# Fitting a minibinder to the loops of a DsbD domain

How does a small protein hold on to a surface made largely of loops? The site on our target, a DsbD N-terminal domain-containing thiol:disulfide interchange protein from Actinomadura, mixes greasy leucines, charged arginines and exposed backbone. A binder has to cover the nonpolar patches without stranding the polar groups between them. All the structures and binding outcomes here come from computation, not from experiment.

The target: MTIAVLASVVDVTFRPTRPGFHIYGLDLPPGGLGIPTRVDVRAGLEATGAPSASEPVQWLALPSLGARLPVYPDGPVTISLPVRRTDRTVEVVVSYGACSRTVCLTPVIDRVTKVRIPA

The starting 68-residue minibinder: NKIIIVRVPLSKLRRAKRRAANFLRDRPNVKVVFAIYSSEKPGEFVHYLAKYDKKTNKVSLERIPGIQ

Predicted starting complex, target first:
């Protein structure tokens, strides 16, 4: 995961570290399954619009649960959040869950990254 | 229909299956998913659907793709 704070947008790029891992879409069906991928800002930035993704979701079937979940499959995806900067020290907050067909990793919930913007 | 995810250490799996059997016996519209972990693979979870069998009053496990 890499974070770029640009003039009017925050780009968070998720790169799988292991083959076959996916993360989940920004909007998940109701029912509490999956960890939605979330990019938000806490300090020094204000969101000015909704986040968008560089790739479309694909749908993962869960037939034993009667459900399907939107995922970003194995490969990089960038989530872009439009922002206005209000300070030179900014805080970006990220949540995601990563799973393969066989295993899930511990979810990342509200991980804060502080970024100092040079003068 | 409600889905409940329970994190279960592998060392306590037998106890968790017994508790799930007791819980599911009277709740046919609930599904329980075990997220199983162990100290030998820290930070990794494997998901199973806990399937209740009324004839035996026991839970068996079905491997499913990760959901968390």
């Amino acid at each position: 995961m890499t974070i770029a704070v640009l003039a009017s947008v925050v780009d968070v790029t998720f790169r799988p570290t292991r083959p076959g891992f996916h993360i989940y879409g920004l909007d998940l069906p109701p029912g509490g399954l999956g960890i939605p991928t979330r990019v938000d800002v806490r300090a020094g930035l204000e969101a000015t619009g909704a986040p968008s993704a560089s790739e479309p979701v694909q749908w993962l079937a869960l037939p034993s649960l009667g459900a399907r979940l939107p995922v970003y499959p194995d490969g990089p995806v960038t989530i872009s959040l439009p922002v206005r900067r209000t300070d030179r020290t900014v805080e970006v907050v990220v949540s995601y869950g990563a799973c393969s067909r066989t295993v899930c990793l511990t979810p990342v919930i509200d991980r804060v990254t502080k970024v100092r913007i040079p003068a | 229909n409600k889905i409940i995810i329970v994190r279960v250490p592998l060392s306590k799996l037998r106890r968790a299956k017994r508790r799930a059997a007791n819980f599911l016996r009277d709740r046919p519209n609930v599904k329980v998913v075990f997220a199983i972990y162990s100290s030998e693979k820290p930070g990794e979870f494997v998901h199973y659907l806990a399937k209740y069998d009324k004839k035996t009053n026991k839970v068996s496990l079905e491997r499913i793709p990760g959901i968390q």

Each round mutates the parent, meaning the best binder so far, and compares the result with it.

## The binder's loops and their backbone bonds

In the binder, Phe45 shares a backbone hydrogen bond with the target's Cys104 and rests on its Thr106. His47 leans on that same cysteine, and the backbone of Gly66 bonds to the target's Tyr24. Do Phe45→Ile, His47→Tyr and Gly66→Ile together damage binding? They do; predicted binding suffers. The variant has no reliable placement on the target, so we cannot read its contacts or blame any one mutation.

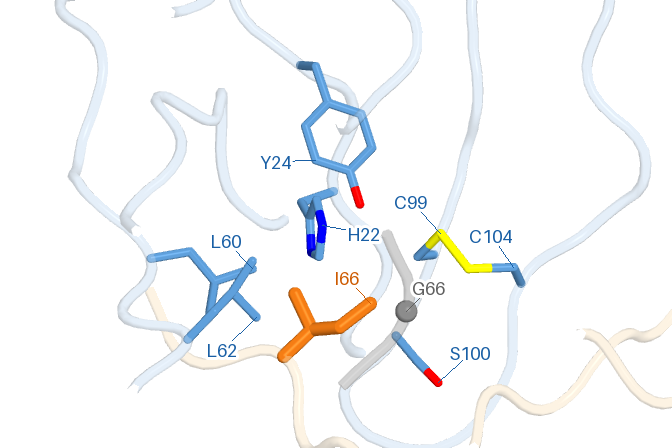
Gly66→Ile, with the variant overlaid on the parent's pose, shows the old residue in gray, the new in orange and target residues including Tyr24, Leu62 and Cys104 in blue. Only one of the repeated predictions is pictured each time, with dashes for its possible hydrogen bonds; the discussion ignores those that don't recur across predictions.

The binder's Pro65 sits against the target's Leu62, while Gln68 only brushes the area around the target's Ile35. Is Phe45→Tyr with Pro65→Ala and Gln68→Lys worth it? Not for binding; no change is expected. Tyr45 reproduces the phenylalanine's contacts, as a similar ring might. Ala65 hardly reaches Leu62, but Lys68 settles on Ile35, so small losses and gains may cancel. The parent stays.

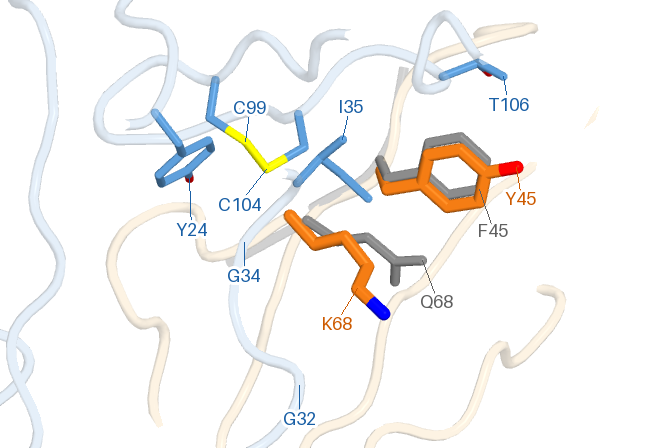
Gln68→Lys and Phe45→Tyr are shown with the target's Ile35, Cys104 and Thr106.

The binder's Gly43 makes a backbone hydrogen bond with the target's Thr106. True or false: Gly43→Asp strengthens binding? False; predicted binding is essentially unchanged. Asp43 keeps that bond and adds one from its side chain to the threonine. An exposed hydrogen bond may gain little over bonding to water, and the mutation is set aside.

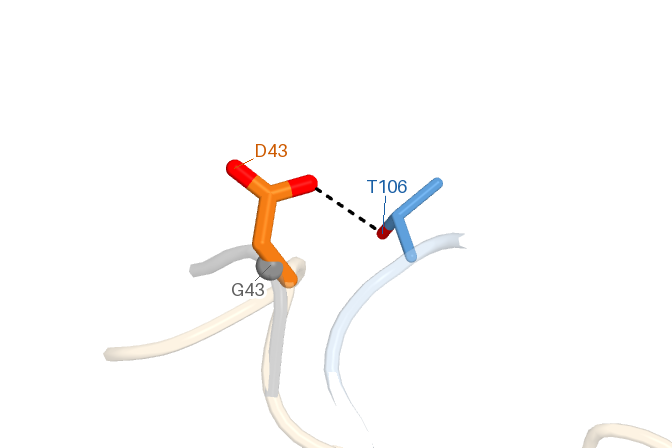
Gly43→Asp sits beside the target's Thr106.

## The binder's tail and the loop beside it

If we introduce Gly66→Ala, at the glycine that bonds to the target's Tyr24, should the binder improve? Yes, improvement is expected. Ala66 pairs its backbone with the target's Arg101 and nestles against Thr102 and Val103, although the binder's Ile67 loses its bond to the target's Gly34. The added methyl may favor this rearranged tail. This variant becomes the parent.

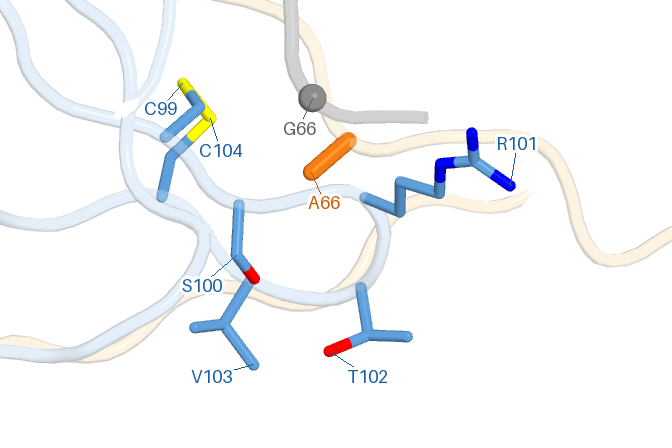
Gly66→Ala is shown with the target's Arg101, Thr102 and Val103.

The binder's Phe45 still bonds to the target's Cys104, and Ile64 lies on the target's Leu65. Do Phe45→Asn and Ile64→Phe damage binding? They do; predicted binding drops steeply. No dependable pose emerges. Losing the ring at 45 or crowding position 64 could each be responsible.

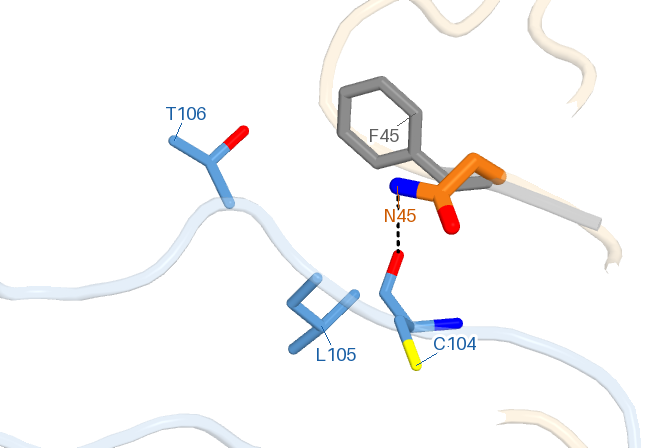
Phe45→Asn is shown near the target's Cys104, Leu105 and Thr106.

What about Ala66→Val, enlarging the binder residue that lies along the target's Arg101 to Val103: is it worth it? Probably not; binding is predicted to fall. Val66 moves to the target's Leu60 and Leu62, giving up the Arg101 bond. A branched side chain may not fit the tail's earlier path, which would also agree with the isoleucine variant in the first round.

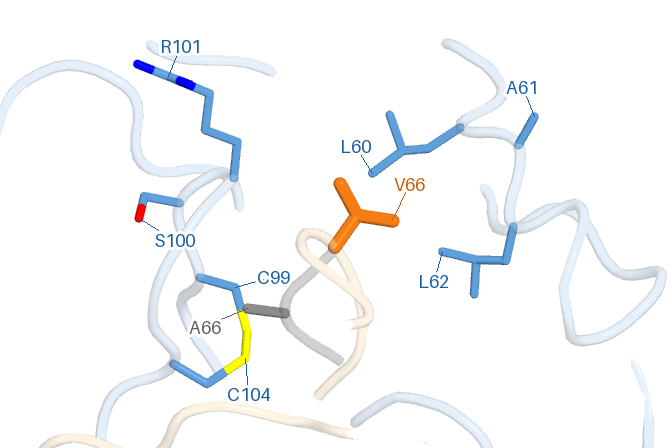
Ala66→Val is shown with the target's Leu60, Leu62 and Arg101.

## Around the target's Arg18

The binder's Glu44 forms a salt bridge with the target's Arg18. True or false: Glu44→Ile strengthens binding? False; the modelled binding gets weaker. Ile44 touches the target's Val103 but offers the arginine no opposite charge. That nonpolar contact seems a poor trade for the ion pair.

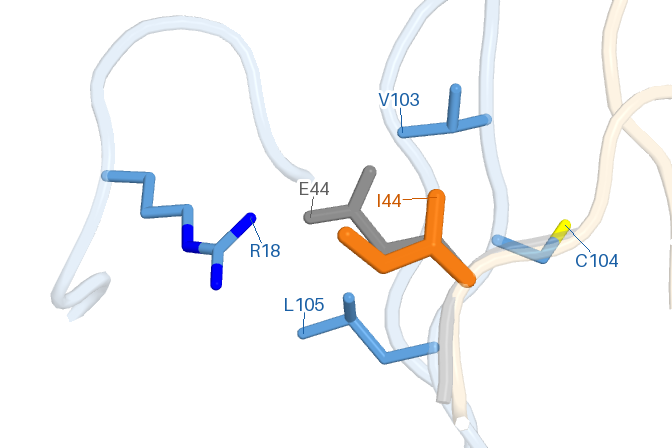
Glu44→Ile is shown with the target's Arg18 and Val103.

If we introduce Glu44→Trp at that salt bridge, plus Pro65→Asp where the binder meets the target's Leu62, should we expect an improvement? No, expect a decline. Trp44 spreads across the target's Arg18, Phe21, Val103 and Leu105, while Asp65 only skims Leu62. Wider coverage apparently cannot make up for the lost charge pair, though the aspartate may share the blame.

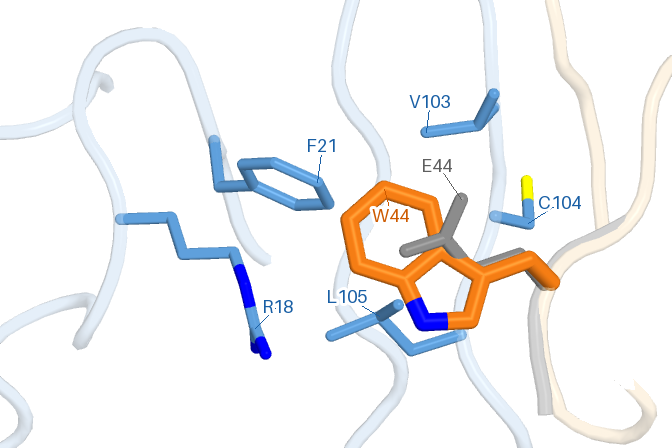
Glu44→Trp is shown among the target's Arg18, Phe21, Val103 and Leu105.

On either side of Glu44, the binder's Gly43 and Phe45 make backbone bonds to the target's Thr106 and Cys104. Do Gly43→Trp and Phe45→Ile damage binding? They do, and the predicted loss is large. The complex has no trustworthy pose. Bulk at 43 might distort the loop, but the ring at 45 is gone too, and the effects cannot be separated.

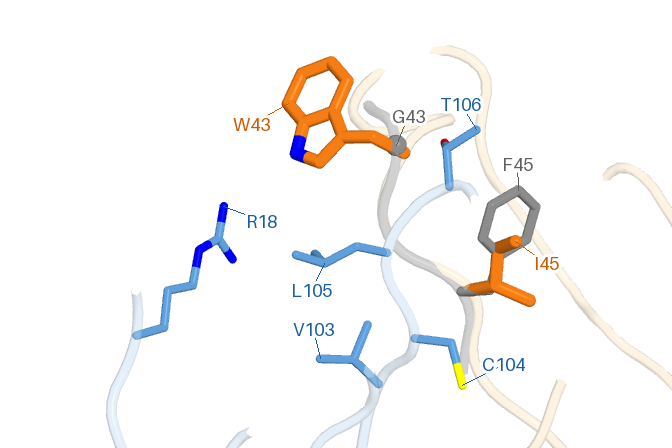
Phe45→Ile and Gly43→Trp are shown along the target's Val103 to Thr106.

## Where the tail meets the target's Arg101 and Thr102

Glu62, on the binder's fourth strand, hydrogen-bonds to the target's Ser64, and Pro65 rests on the target's Leu62. Is Glu62→His with Pro65→Gln worth it? Probably, yes; a gain in binding is predicted. His62 has no lasting partner and Gln65 touches the target only lightly, so their own contacts do not explain it. The binder shifts, bringing Glu44 onto the target's Val103 and the side chain of Phe45 onto Cys104. Both mutations enter the parent.

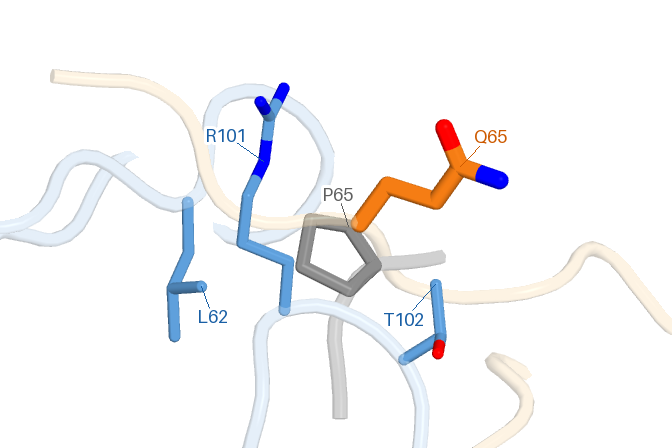
Pro65→Gln is shown with the target's Leu62, Arg101 and Thr102.

The binder's Ala66 now touches the target's Leu60 and bonds through its backbone to Arg101. True or false: Ala66→Gly strengthens binding? False; the prediction hardly moves. Gly66 makes only glancing contacts, but the pose shifts and the binder's Lys31 gains a bond to the backbone of the target's Ser64. The methyl's value seems to depend on its surroundings. The parent keeps alanine.

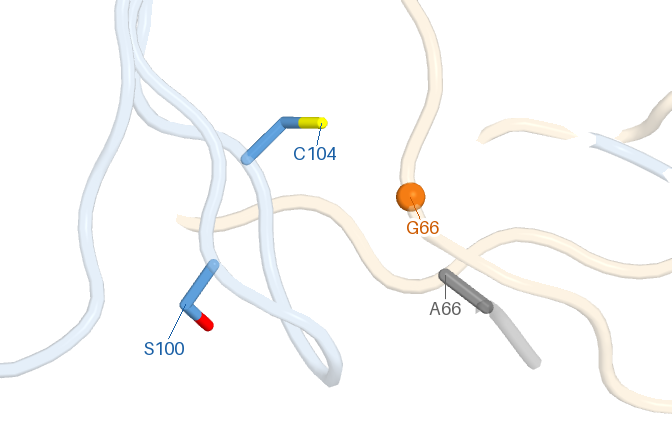
Ala66→Gly, with the old binder overlaid on the new pose, is shown near the target's Ser100 and Cys104.

The binder's Asn1 has no regular target partner, and Arg63 just grazes the target's Thr102. If we introduce Asn1→Gln and Arg63→Lys, should the binder improve? Yes, we expect it to. Gln1 brushes the target's Leu65, Lys63 lies against Thr102, and the binder's Ala66 regains its backbone pairing with the target's Arg101. The slimmer lysine may let the tail sit closer, although neither mutation is tested alone. Both carry forward.

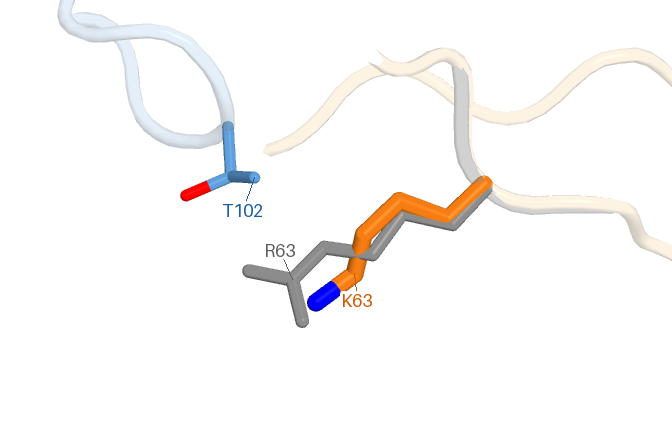
Arg63→Lys is shown beside the target's Thr102.

## The patches at the target's Cys104 and Leu65

In this parent, Phe45 covers the target's Cys104 and Leu105 and keeps its backbone bond to the cysteine. Does Phe45→Lys damage binding? It does; predicted binding falls sharply. Lys45 retains the bond but loses the packing, and the binder shifts. With this mutation isolated, we can infer that the backbone bond is not enough and the aromatic ring matters. That fits the tolerated tyrosine and the poorer isoleucine and asparagine variants.

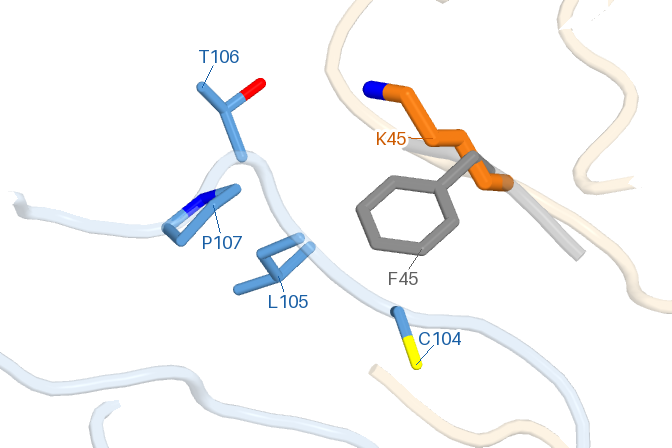
Phe45→Lys is shown along the target's Cys104 to Pro107.

The binder's Gly43 holds the target's Thr106, Ala66 contacts its Leu60 and Arg101, and Gln68 lightly touches its Gln58 to Leu60. Is combining Gly43→Asp, Ala66→Gly and Gln68→Met worth it? Probably, yes; stronger binding is predicted. In a shifted pose, Asp43 adds its side-chain bond to Thr106, Gly66 makes little contact, and Met68 lies on the target's Cys104 and Pro107, a nonpolar surface suited to methionine. The first two mutations were each neutral in earlier parents, which points toward Met68 without isolating it. All three join the parent.

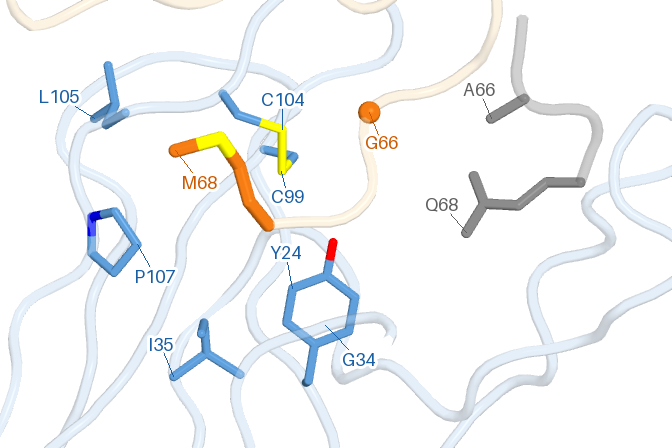
Gln68→Met and Ala66→Gly, with the old binder overlaid on the new pose, are shown with the target's Tyr24, Cys104 and Pro107.

On the binder's strands, Arg7 is in faint contact with the target's Pro107, and Leu49 with its Ser64 and Leu65. True or false: Arg7→Ile with Leu49→Met strengthens binding? False; binding is predicted to weaken. Ile7 makes no lasting contact. Met49 presses on Ser64 and Leu65, but the binder's Ile64 comes off that leucine, so methionine may simply displace an existing contact. Losing the arginine could also matter.

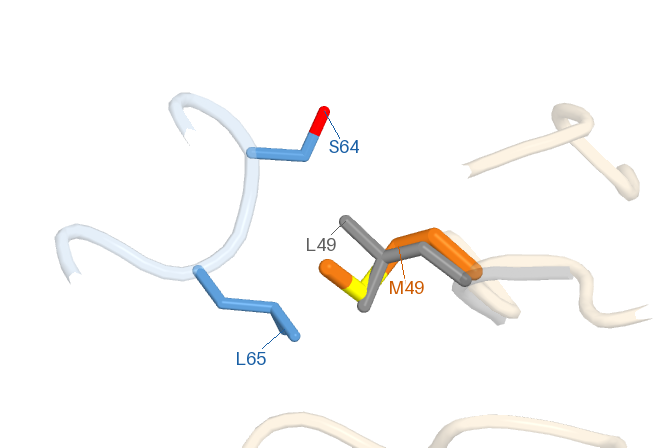
Leu49→Met is shown with the target's Ser64 and Leu65.

The binder's Asp43 bonds to the target's Thr106, Glu44 pairs with its Arg18 and touches Val103, and Leu49 lies at the fringe of its Leu65. If we introduce Asp43→Ala, Glu44→Trp and Leu49→Ala, should we expect a better binder? No, expect a severe decline. No convincing pose is found. Removing the salt bridge fits the earlier losses at 44, but the other mutations may contribute.

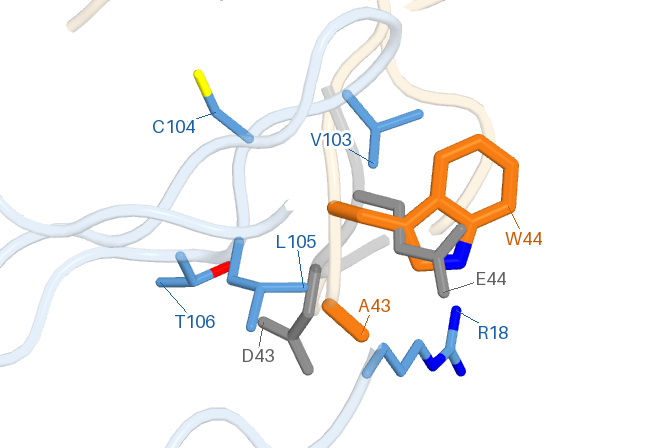
Glu44→Trp and Asp43→Ala are shown with the target's Arg18, Val103 and Thr106.

## What this target wants

The best design carries Asn1→Gln, Gly43→Asp, Glu62→His, Arg63→Lys, Pro65→Gln and Gln68→Met, with glycine restored at 66. It is predicted to bind far better than the start, and its interface is modelled with confidence.

Its sequence: QKIIIVRVPLSKLRRAKRRAANFLRDRPNVKVVFAIYSSEKPDEFVHYLAKYDKKTNKVSLHKIQGIM

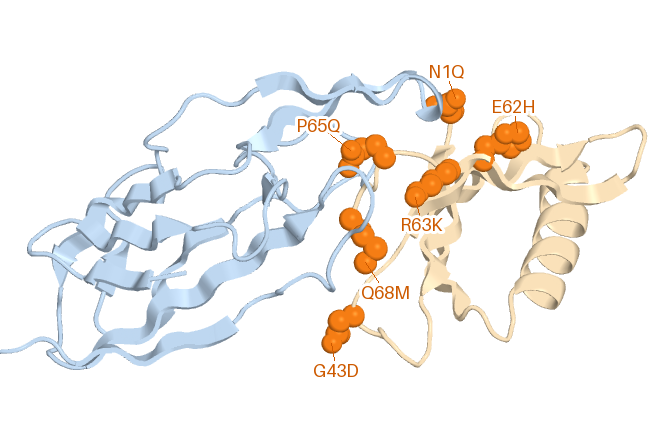
The whole complex shows the target in pale blue and the binder in pale orange, with side chains that differ from the start as orange spheres.

The predictions favor a binder loop that pairs its backbone with the target's Cys104 and Thr106. Within that loop, they favor glycine or aspartate at 43, glutamate at 44 to meet the target's Arg18, and an aromatic ring at 45. The binder's His47 adds cover for Cys104.

In the best model, the binder's Ile3, Ile64 and Ile67 gather around the target's Leu65, while Gln1 and Lys31 bond to the backbone of the same helix. The binder's Gln65 spans the target's Leu60 and Leu62 and bonds to Ser100, Ile67 pairs with the target's Gly34, and Met68 covers its Cys104 and Pro107. Apart from the isoleucines, which are there from the start, support for these tail residues comes from combined mutations. Position 66 fares best when small, as glycine or alanine.

The predictions argue against removing the ring at 45, trading the charge at 44 for nonpolar bulk, or putting a branched side chain at 66. Extra contact is not enough in itself, since several variants gain packing and are still predicted to bind less well.